# Designing a minibinder against a Deinococcus DinB-like protein

The target is a DinB-like domain-containing protein from Deinococcus, or possibly one domain of it: MTGEDLALLLDESARDDEASLGAALHRAEGQVPPRVAWLVTHLSVVKREYWTALHAVLDTPLPAPELNLSALCEWEGRTVRTLSAAQLEQTLSHAGRTLTVAALLRLNARHTVWHAGQIAALSNGPRWA

The starting binder has 66 residues: SERDEMSSEAIRDFRLYIRKFQRISGDLTDDEIELALERFLKFLDSDDDDFFFDDDDDELFFFLLF

Here is the predicted structure of the unmutated complex.
């Protein structure tokens, strides 16, 4: 699995037409209920924790603190594309488990989709737009 | 009052998210995917007032480790 492959997973999780964070937030139609706002904040916090963990082992950049969740997702895609195969095979400790860098980035993408599904369930906007 | 009240359209939407979750989770075993889906369905079954802010221990353990 390459940095491009992982970046595509992150891009899909964030901005695909269906079953993505962007699609789920579109269902909120710009109005963000408190539970959805909490999930948006939670996603931003957890994503930043992933990049803090990656920084500790790879010296990768950290995202600017002012990026909102959408901009953070775009930054992640660009940054993952810069990672070499050797970097993706490195390991780190995360939440008491040993993961490869590639596995942590795949976790990032699936965590985004999982919470996007929760956001969609909490929203009453269009389901197919 | 939960599942019987969901529209067929809402059920179809969740299937799209579950399918993408499964595809993105190609590095997970079938047992790990099943546990994740059980937690997702438990979220759907909960009354939303219990979700507030302090139940992330299972999510951190479950999704950060998978």
């Amino acid at each position: 699995m390459t940095g491009e492959d992982l970046a595509l997973l992150l891009d899909e999780s964030a901005r695909d037409d269906e079953a993505s964070l962007g699609a789920a937030l579109h269902r909120a139609e710009g109005q963000v209920p408190p539970r959805v706002a909490w999930l948006v904040t939670h996603l931003s916090v957890v994503k930043r924790e992933y990049w803090t963990a990656l920084h500790a082992v790879l010296d990768t950049p950290l995202p600017a603190p002012e990026l909102n969740l959408s901009a953070l997702c775009e930054w992640e895609g660009r940054t993952v594309r810069t990672l070499s195969a050797a970097q993706l095979e490195q390991t780190l400790s995360h939440a008491g488990r040993t993961l490869t860098v590639a596995a942590l980035l795949r976790l990032n993408a699936r965590h985004t989709v999982w919470h996007a599904g929760q956001i969609a369930a909490l929203s009453n906007g269009p389901r197919w737009a | 009052s939960e599942r019987d009240e969901m529209s067929s359209e809402a059920i179809r939407d969740f299937r799209l998210y579950i399918r993408k979750f499964q595809r993105i989770s190609g590095d997970l075993t079938d047992d790990e995917i099943e546990l994740a889906l059980e937690r997702f369905l438990k979220f759907l079954d909960s009354d939303d007032d219990d979700f507030f802010f302090d139940d992330d221990d299972d999510e951190l353990f479950f999704f950060l480790l998978f």

The site is mostly helical. Binder helices 1 and 2 lie along the target helix running from R106 to L122, and a binder loop reaches target R35. All structures and outcomes here come from computation, and none from experiment.

Mutations always name binder residues. Each variant is compared with the template, the best design so far.

## Helix 3 and the target's A120

Problem: S7L and D13V alter helix 1, and F63I and L65S alter helix 3. S7 has no lasting contact, D13 forms a salt bridge with target R27, F63 grazes target L107, and L65 grazes target H94 and L107. Is the predicted effect on affinity enhancing, neutral or detrimental?

Solution: Enhancing, and this variant becomes the template. The binder repositions and V13 rests on target A120, while the other new residues touch little. A nonpolar partner may suit that alanine, though no mutation is isolated.

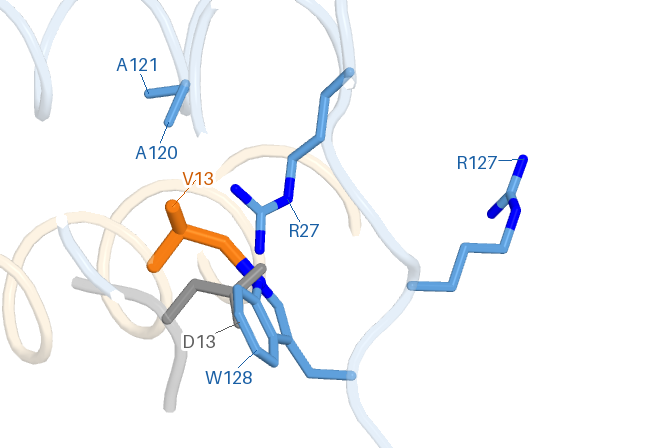
D13V near target R27, A120 and A121, with the old side chain gray, the new one orange and target residues blue. Throughout, dashed lines are the polar contacts of just the one model drawn; the text follows the consensus of the predictions, so the two can differ.

Problem: F61W enlarges a helix 3 ring that lies against target W114. Would you keep it or drop it?

Solution: Drop it; predicted binding suffers. W61 meets target R97 and L99 instead, and binder F14 and Y17 lose contacts as the binder moves. The larger ring may not fit the earlier arrangement.

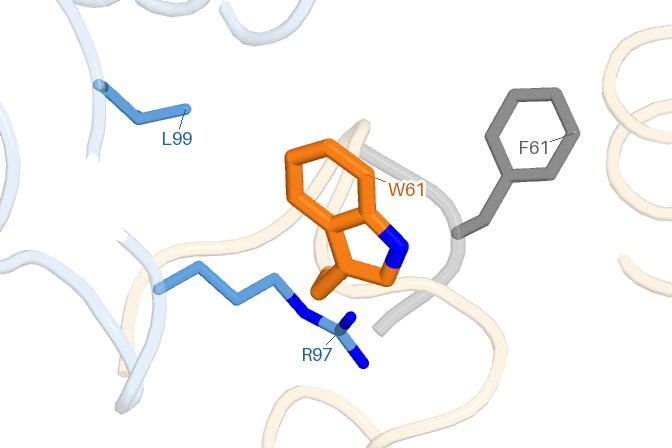
F61W beside target R97 and L99, with the old binder overlaid on the new pose.

Problem: D56V, L60D and F61I all fall in helix 3. Of the old residues, only F61 holds a contact, with target W114. Is the modelled binding tighter or looser?

Solution: Tighter, and all three mutations join the template. I61 loses contact, but V56 nestles against target W38 and H42, and D60 hydrogen-bonds to target H42, H111 and H115. A carboxylate suits clustered histidines and valine suits an aromatic surface, so both may contribute.

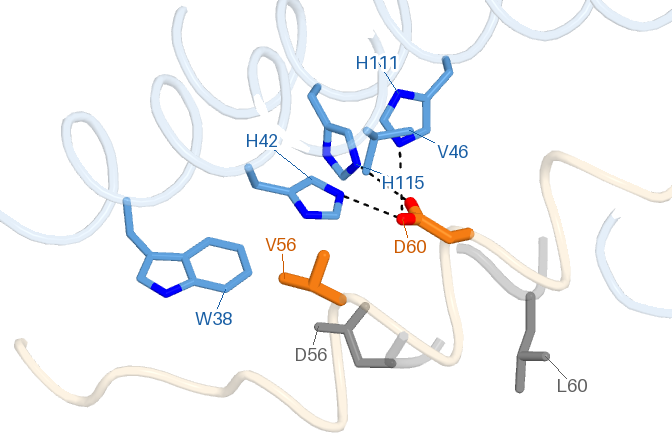
L60D and D56V near target W38, H42, H111 and H115, with the old binder overlaid on the new pose.

Problem: F53E replaces a helix 3 ring that leans on target W38. Is the variant predicted to outperform the template?

Solution: No, they perform alike, and the template stays. E53 makes no lasting contact, so the ring probably adds little, perhaps because binder V56 also covers that tryptophan.

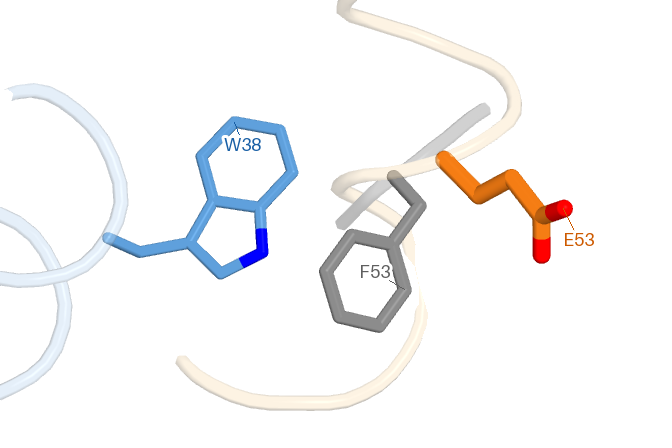
F53E beside target W38.

## Helix 1 and the binder's tail

Problem: V13A trims the helix 1 side chain resting on target A120. How would you classify its computed effect?

Solution: Detrimental, so V13 stays. A13 leaves target A120 and only brushes target R27. A lone methyl group is probably too short to fill this space.

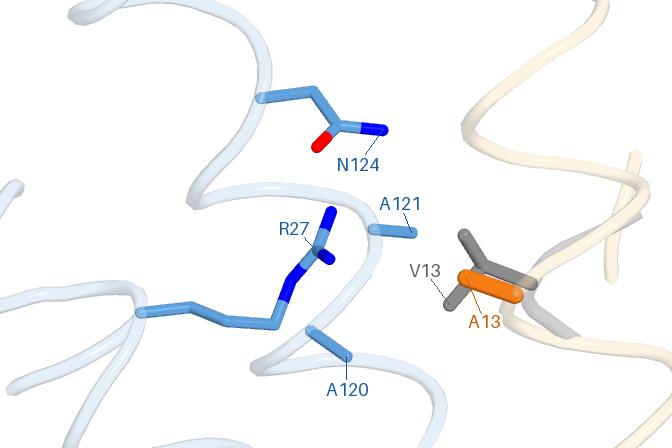
V13A near target R27, A120, A121 and N124.

Problem: M6E puts a charge early in helix 1, where methionine touches target R127. Keep it or drop it?

Solution: Either way; predicted binding hardly shifts, and the template retains M6. E6 lies against target W128, suggesting that this edge of the interface accepts polar and nonpolar side chains.

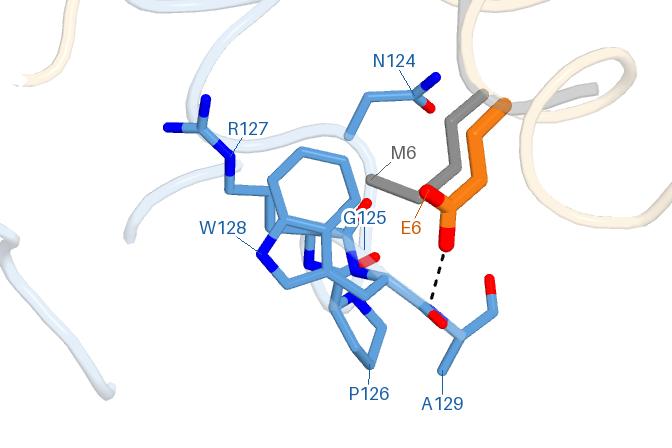
M6E beside the target loop from N124 to A129.

Problem: L16I and R19Q alter helix 1, where L16 grazes target A19 and R19 holds no contact. L64S alters a helix 3 leucine that touches target R97 and hydrogen-bonds through its backbone to target R97 and R110. Do you expect tighter or looser binding?

Solution: Much looser, by prediction. I16 and Q19 behave like their predecessors, but S64 only skims target R97, and binder V56 loses its contacts. Helix 3 may have lost an anchor, although the mutations cannot be separated.

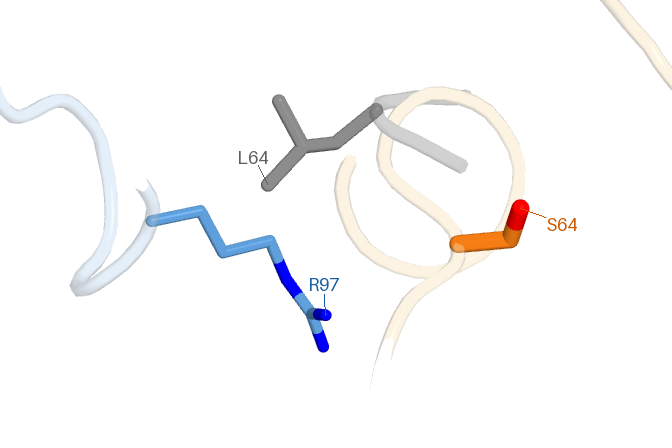
L64S beside target R97, with the old binder overlaid on the new pose.

Problem: E9Q and Y17R in helix 1 come with F43H in helix 2 and terminal F66W. E9 touches target N124; Y17 spans target A19, S20, V113, A116, G117 and A120; F43 contacts target R35, L39, Q118 and L122; and F66 touches target R110. Does this variant outperform the template?

Solution: No, it is predicted to underperform badly. It cannot be placed reliably, so its contacts are unknown. Putting more polar groups at two largely nonpolar patches is a plausible cause.

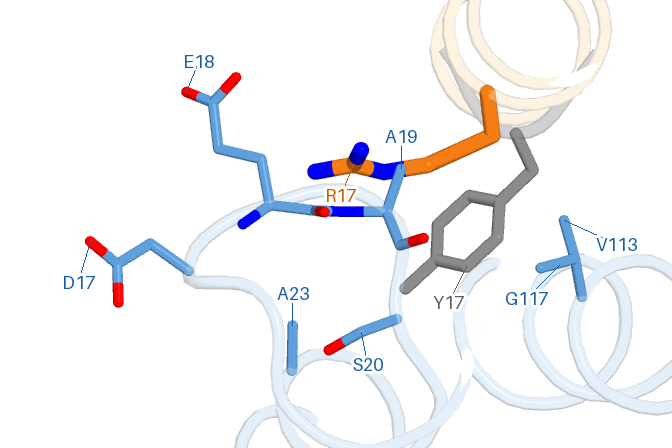
Y17R near target A19, S20, V113 and G117, with the variant overlaid on the template's pose.

Problem: I18V in helix 1 joins F62M in helix 3 and F66D. I18 grazes target W114, F62 presses against it, and F66 touches target R110. Is the predicted effect enhancing, neutral or detrimental?

Solution: Strongly detrimental. V18 loses contact, while M62 and D66 make only glancing ones, with no salt bridge to the nearby arginines. Removing two aromatic rings may loosen the binder's tail.

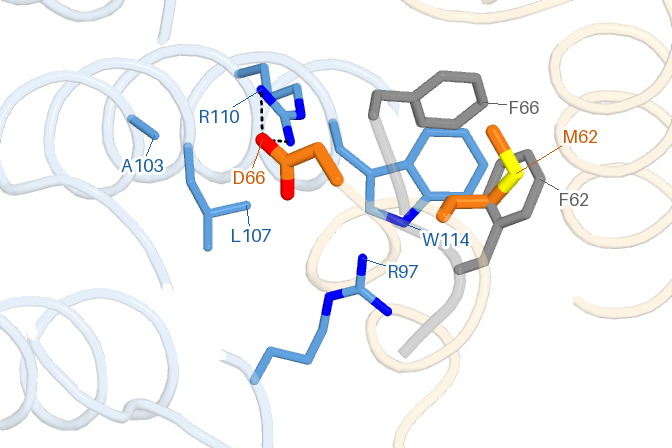
F66D and F62M near target R97, R110 and W114.

## Helix 2 and the loop after it

Problem: S46A removes the hydroxyl from a loop serine that hydrogen-bonds to target R35. Would you keep it?

Solution: Keep it; predicted binding improves, and A46 enters the template. It bonds to target R35 through its backbone, so the hydroxyl seems unnecessary. Binder E9 also gains a salt bridge with target R27, but the contacts do not clearly explain the improvement.

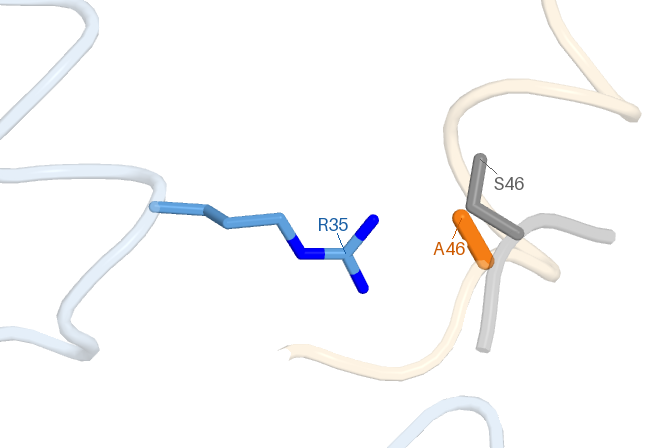
S46A beside target R35.

Problem: A10I, L16F and F21L in helix 1 accompany F40I in helix 2. A10 touches target W128, L16 grazes target E18 and A19, F21 meets target R110 and W114, and F40 covers target W114, G117, Q118 and A121. Is the modelled binding tighter or looser?

Solution: Looser. I10 moves to target A121, N124 and G125, and L21 adds target V113, but I40 keeps only target Q118 and A121. Binder M6 also loses its contacts. Reduced coverage at position 40 may be part of the cost.

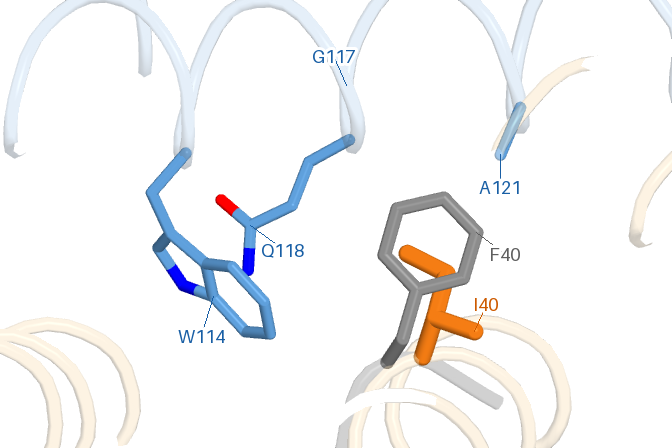
F40I against target W114, G117, Q118 and A121.

Problem: F40D and F43L change helix 2, and I63L changes helix 3. F40 covers the same patch as before, F43 lies against target L39, Q118 and L122, and I63 meets target R110, H111 and W114. Is the variant predicted to outperform the template?

Solution: No, it falls far short. The binder repositions, D40 and L43 reach only target Q118, and L63 moves to target R97 and L107. D40's new hydrogen bond probably cannot repay so much lost nonpolar contact.

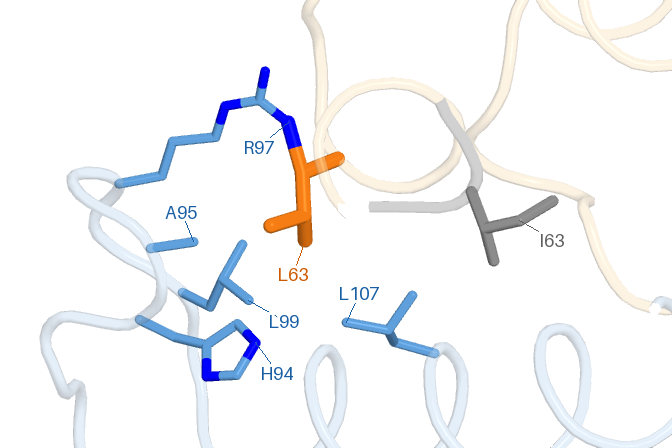
I63L near target H94, R97 and L107, with the old binder overlaid on the new pose.

## The surface around target V113

Problem: L7Y, L16F, Y17W and I24F enlarge four helix 1 residues. L7 grazes target W128, and L16 target E18 and A19. Y17 fills its broad patch and hydrogen-bonds to the backbone of target S20, while I24 touches target A109 and R110. How would you classify the computed effect?

Solution: Detrimental. F16 and F24 gain contacts, but Y7 has none and W17 loses the bond to target S20. Extra bulk may be a poor trade for the tyrosine's fit.

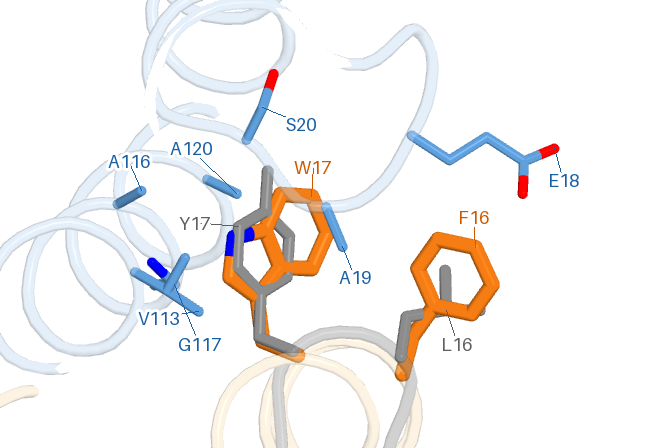
Y17W and L16F near target E18, A19, S20, V113 and G117.

Problem: V13Q and I24M in helix 1 come with F53Y in helix 3. V13 now touches target G117, A120 and A121, I24 target A109 and R110, and F53 target W38. Keep or drop?

Solution: Drop it; predicted binding suffers greatly. M24 reaches more residues and Y53 stays put, but Q13 leaves target G117 and A121, and binder F40 loses target W114 and G117. A polar amide may suit position 13 poorly, though it is not tested alone.

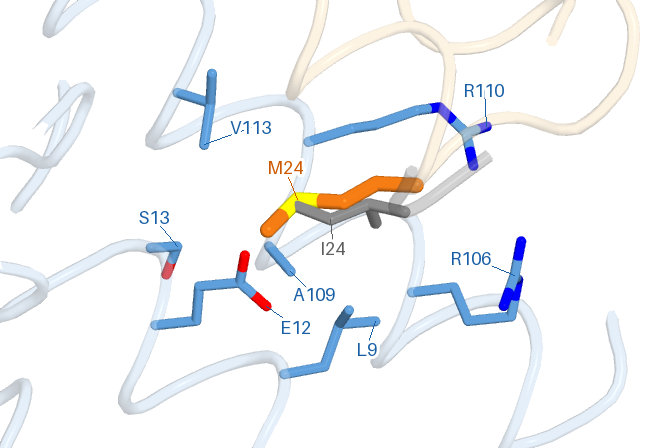
I24M among target L9, E12, A109, R110 and V113.

Problem: M6V, L16W and Y17P in helix 1 join A36L in helix 2. M6 touches target R127 and W128, L16 grazes target E18 and A19, Y17 fills its patch, and A36 meets target W114. Do you expect tighter or looser binding?

Solution: Far looser, by prediction. V6 loses contact, L36 keeps its partner, and W16 takes over part of the patch P17 largely vacates. Proline lacks both the aromatic ring and a backbone NH, so it may also distort the helix.

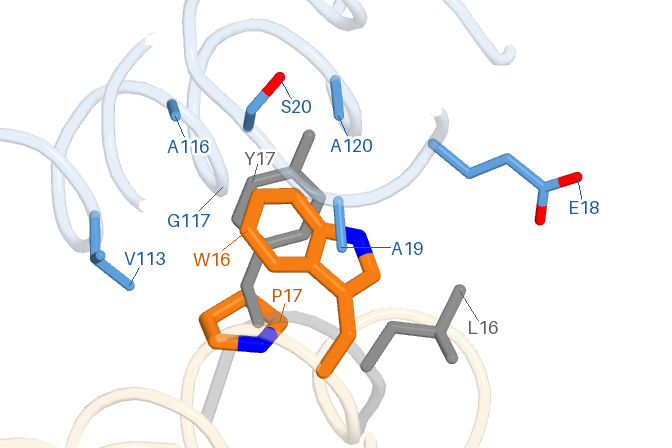
Y17P and L16W near target A19, S20, V113, A116 and G117.

## Helix 2 and its neighbors near target L122

Problem: L16P and K20V in helix 1 accompany L44M in helix 2 and D60F in helix 3. L16 has only glancing contacts. K20 forms a salt bridge with target D16 and bonds to the backbone of target E18 and A19. L44 touches target A121, L122 and W128, and D60 bonds to three target histidines. Is the variant predicted to outperform the template?

Solution: No, it underperforms. The binder moves, and although M44 keeps those nonpolar partners, V20 loses the polar bonds and F60 has no lasting contact. Those losses, or the helical proline, could be responsible.

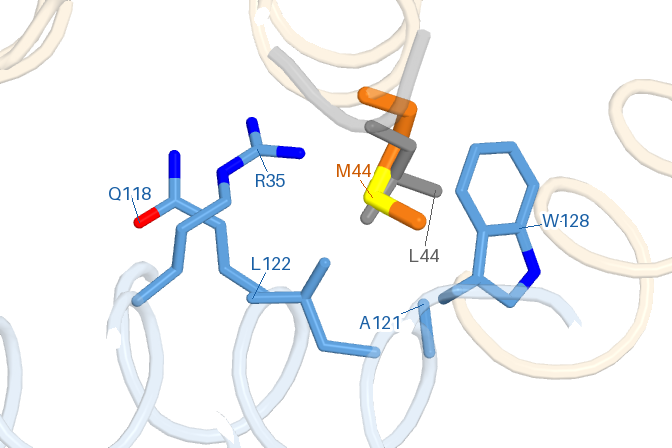
L44M near target R35, A121, L122 and W128.

Problem: F43N alone replaces the helix 2 ring lying against target L39, Q118 and L122. Is the predicted effect enhancing, neutral or detrimental?

Solution: Strongly detrimental. N43 only skims target R35 and Q118. A short amide probably cannot span the two target leucines as phenylalanine does.

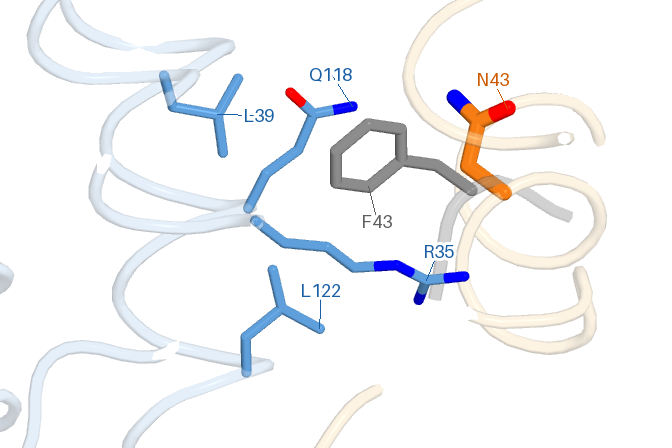
F43N among target R35, L39, Q118 and L122.

Problem: R12N alters a helix 1 arginine close to the like-charged target R27. F43L and L44N alter the helix 2 pair flanking target L122, and A46E alters the loop. All three of these old residues bond to target R35 through their backbones. Would you keep the variant?

Solution: Drop it; predicted binding falls sharply. The binder repositions, L43 keeps only its backbone bond, and N44 and E46 make glancing contacts. N12 moves clear of target R27, but lost nonpolar contact probably outweighs any relief from repulsion.

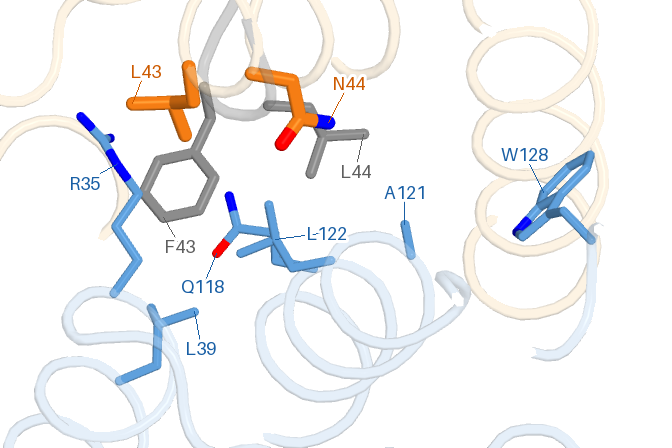
L44N and F43L near target R35, L39, L122 and W128.

Problem: F43H in helix 2 comes with D48S in the loop and F53E and E59T in helix 3. F43 meets target L39, Q118 and L122, D48 pairs with target R35, F53 touches target W38, and E59 hydrogen-bonds to target W114 and Q118. Is the modelled binding tighter or looser?

Solution: Much looser. H43 reaches only target Q118, S48 gives up the salt bridge, and T59 loses the hydrogen bonds. E53 bonds to target W38 and was neutral alone, so suspicion falls on the other three, especially the smaller, more polar ring at 43.

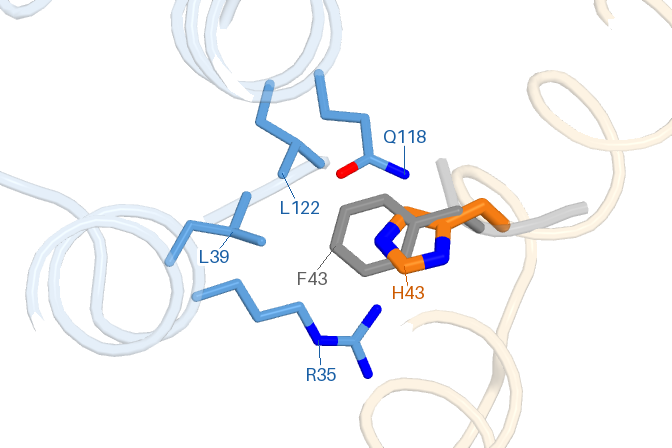
F43H among target R35, L39, Q118 and L122.

## What this target asks of a binder

The best design carries S7L, D13V, S46A, D56V, L60D, F61I, F63I and L65S. It is predicted to bind far better than the start, with a confidently modelled interface.

Its sequence is: SERDEMLSEAIRVFRLYIRKFQRISGDLTDDEIELALERFLKFLDADDDDFFFDDVDDEDIFILSF

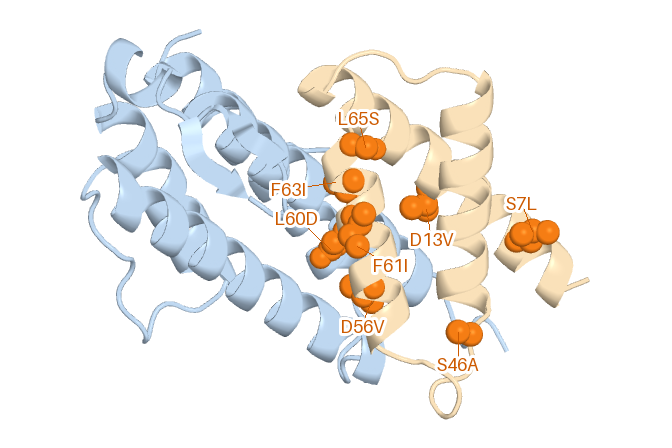
The final complex, with the target pale blue, the binder pale orange and side chains that differ from the start as orange spheres.

The predictions favor nonpolar coverage of the target helix around G117 to L122. Single mutations give the clearest evidence: phenylalanine at binder position 43, valine rather than alanine at 13, and alanine rather than serine at 46. Grouped mutations also suggest keeping binder Y17, F40, L44 and L64, with V56 against target W38.

Polar side chains appear favored where they have specific partners: binder D60 at the target histidines, K20 at target D16, D48 at target R35, and E59 at target W114 and Q118. Binder positions 6 and 53 each tolerate glutamate.

The predictions disfavor smaller or polar replacements at 43, tryptophan at 61 and, less certainly, proline in helix 1 or added bulk along its face.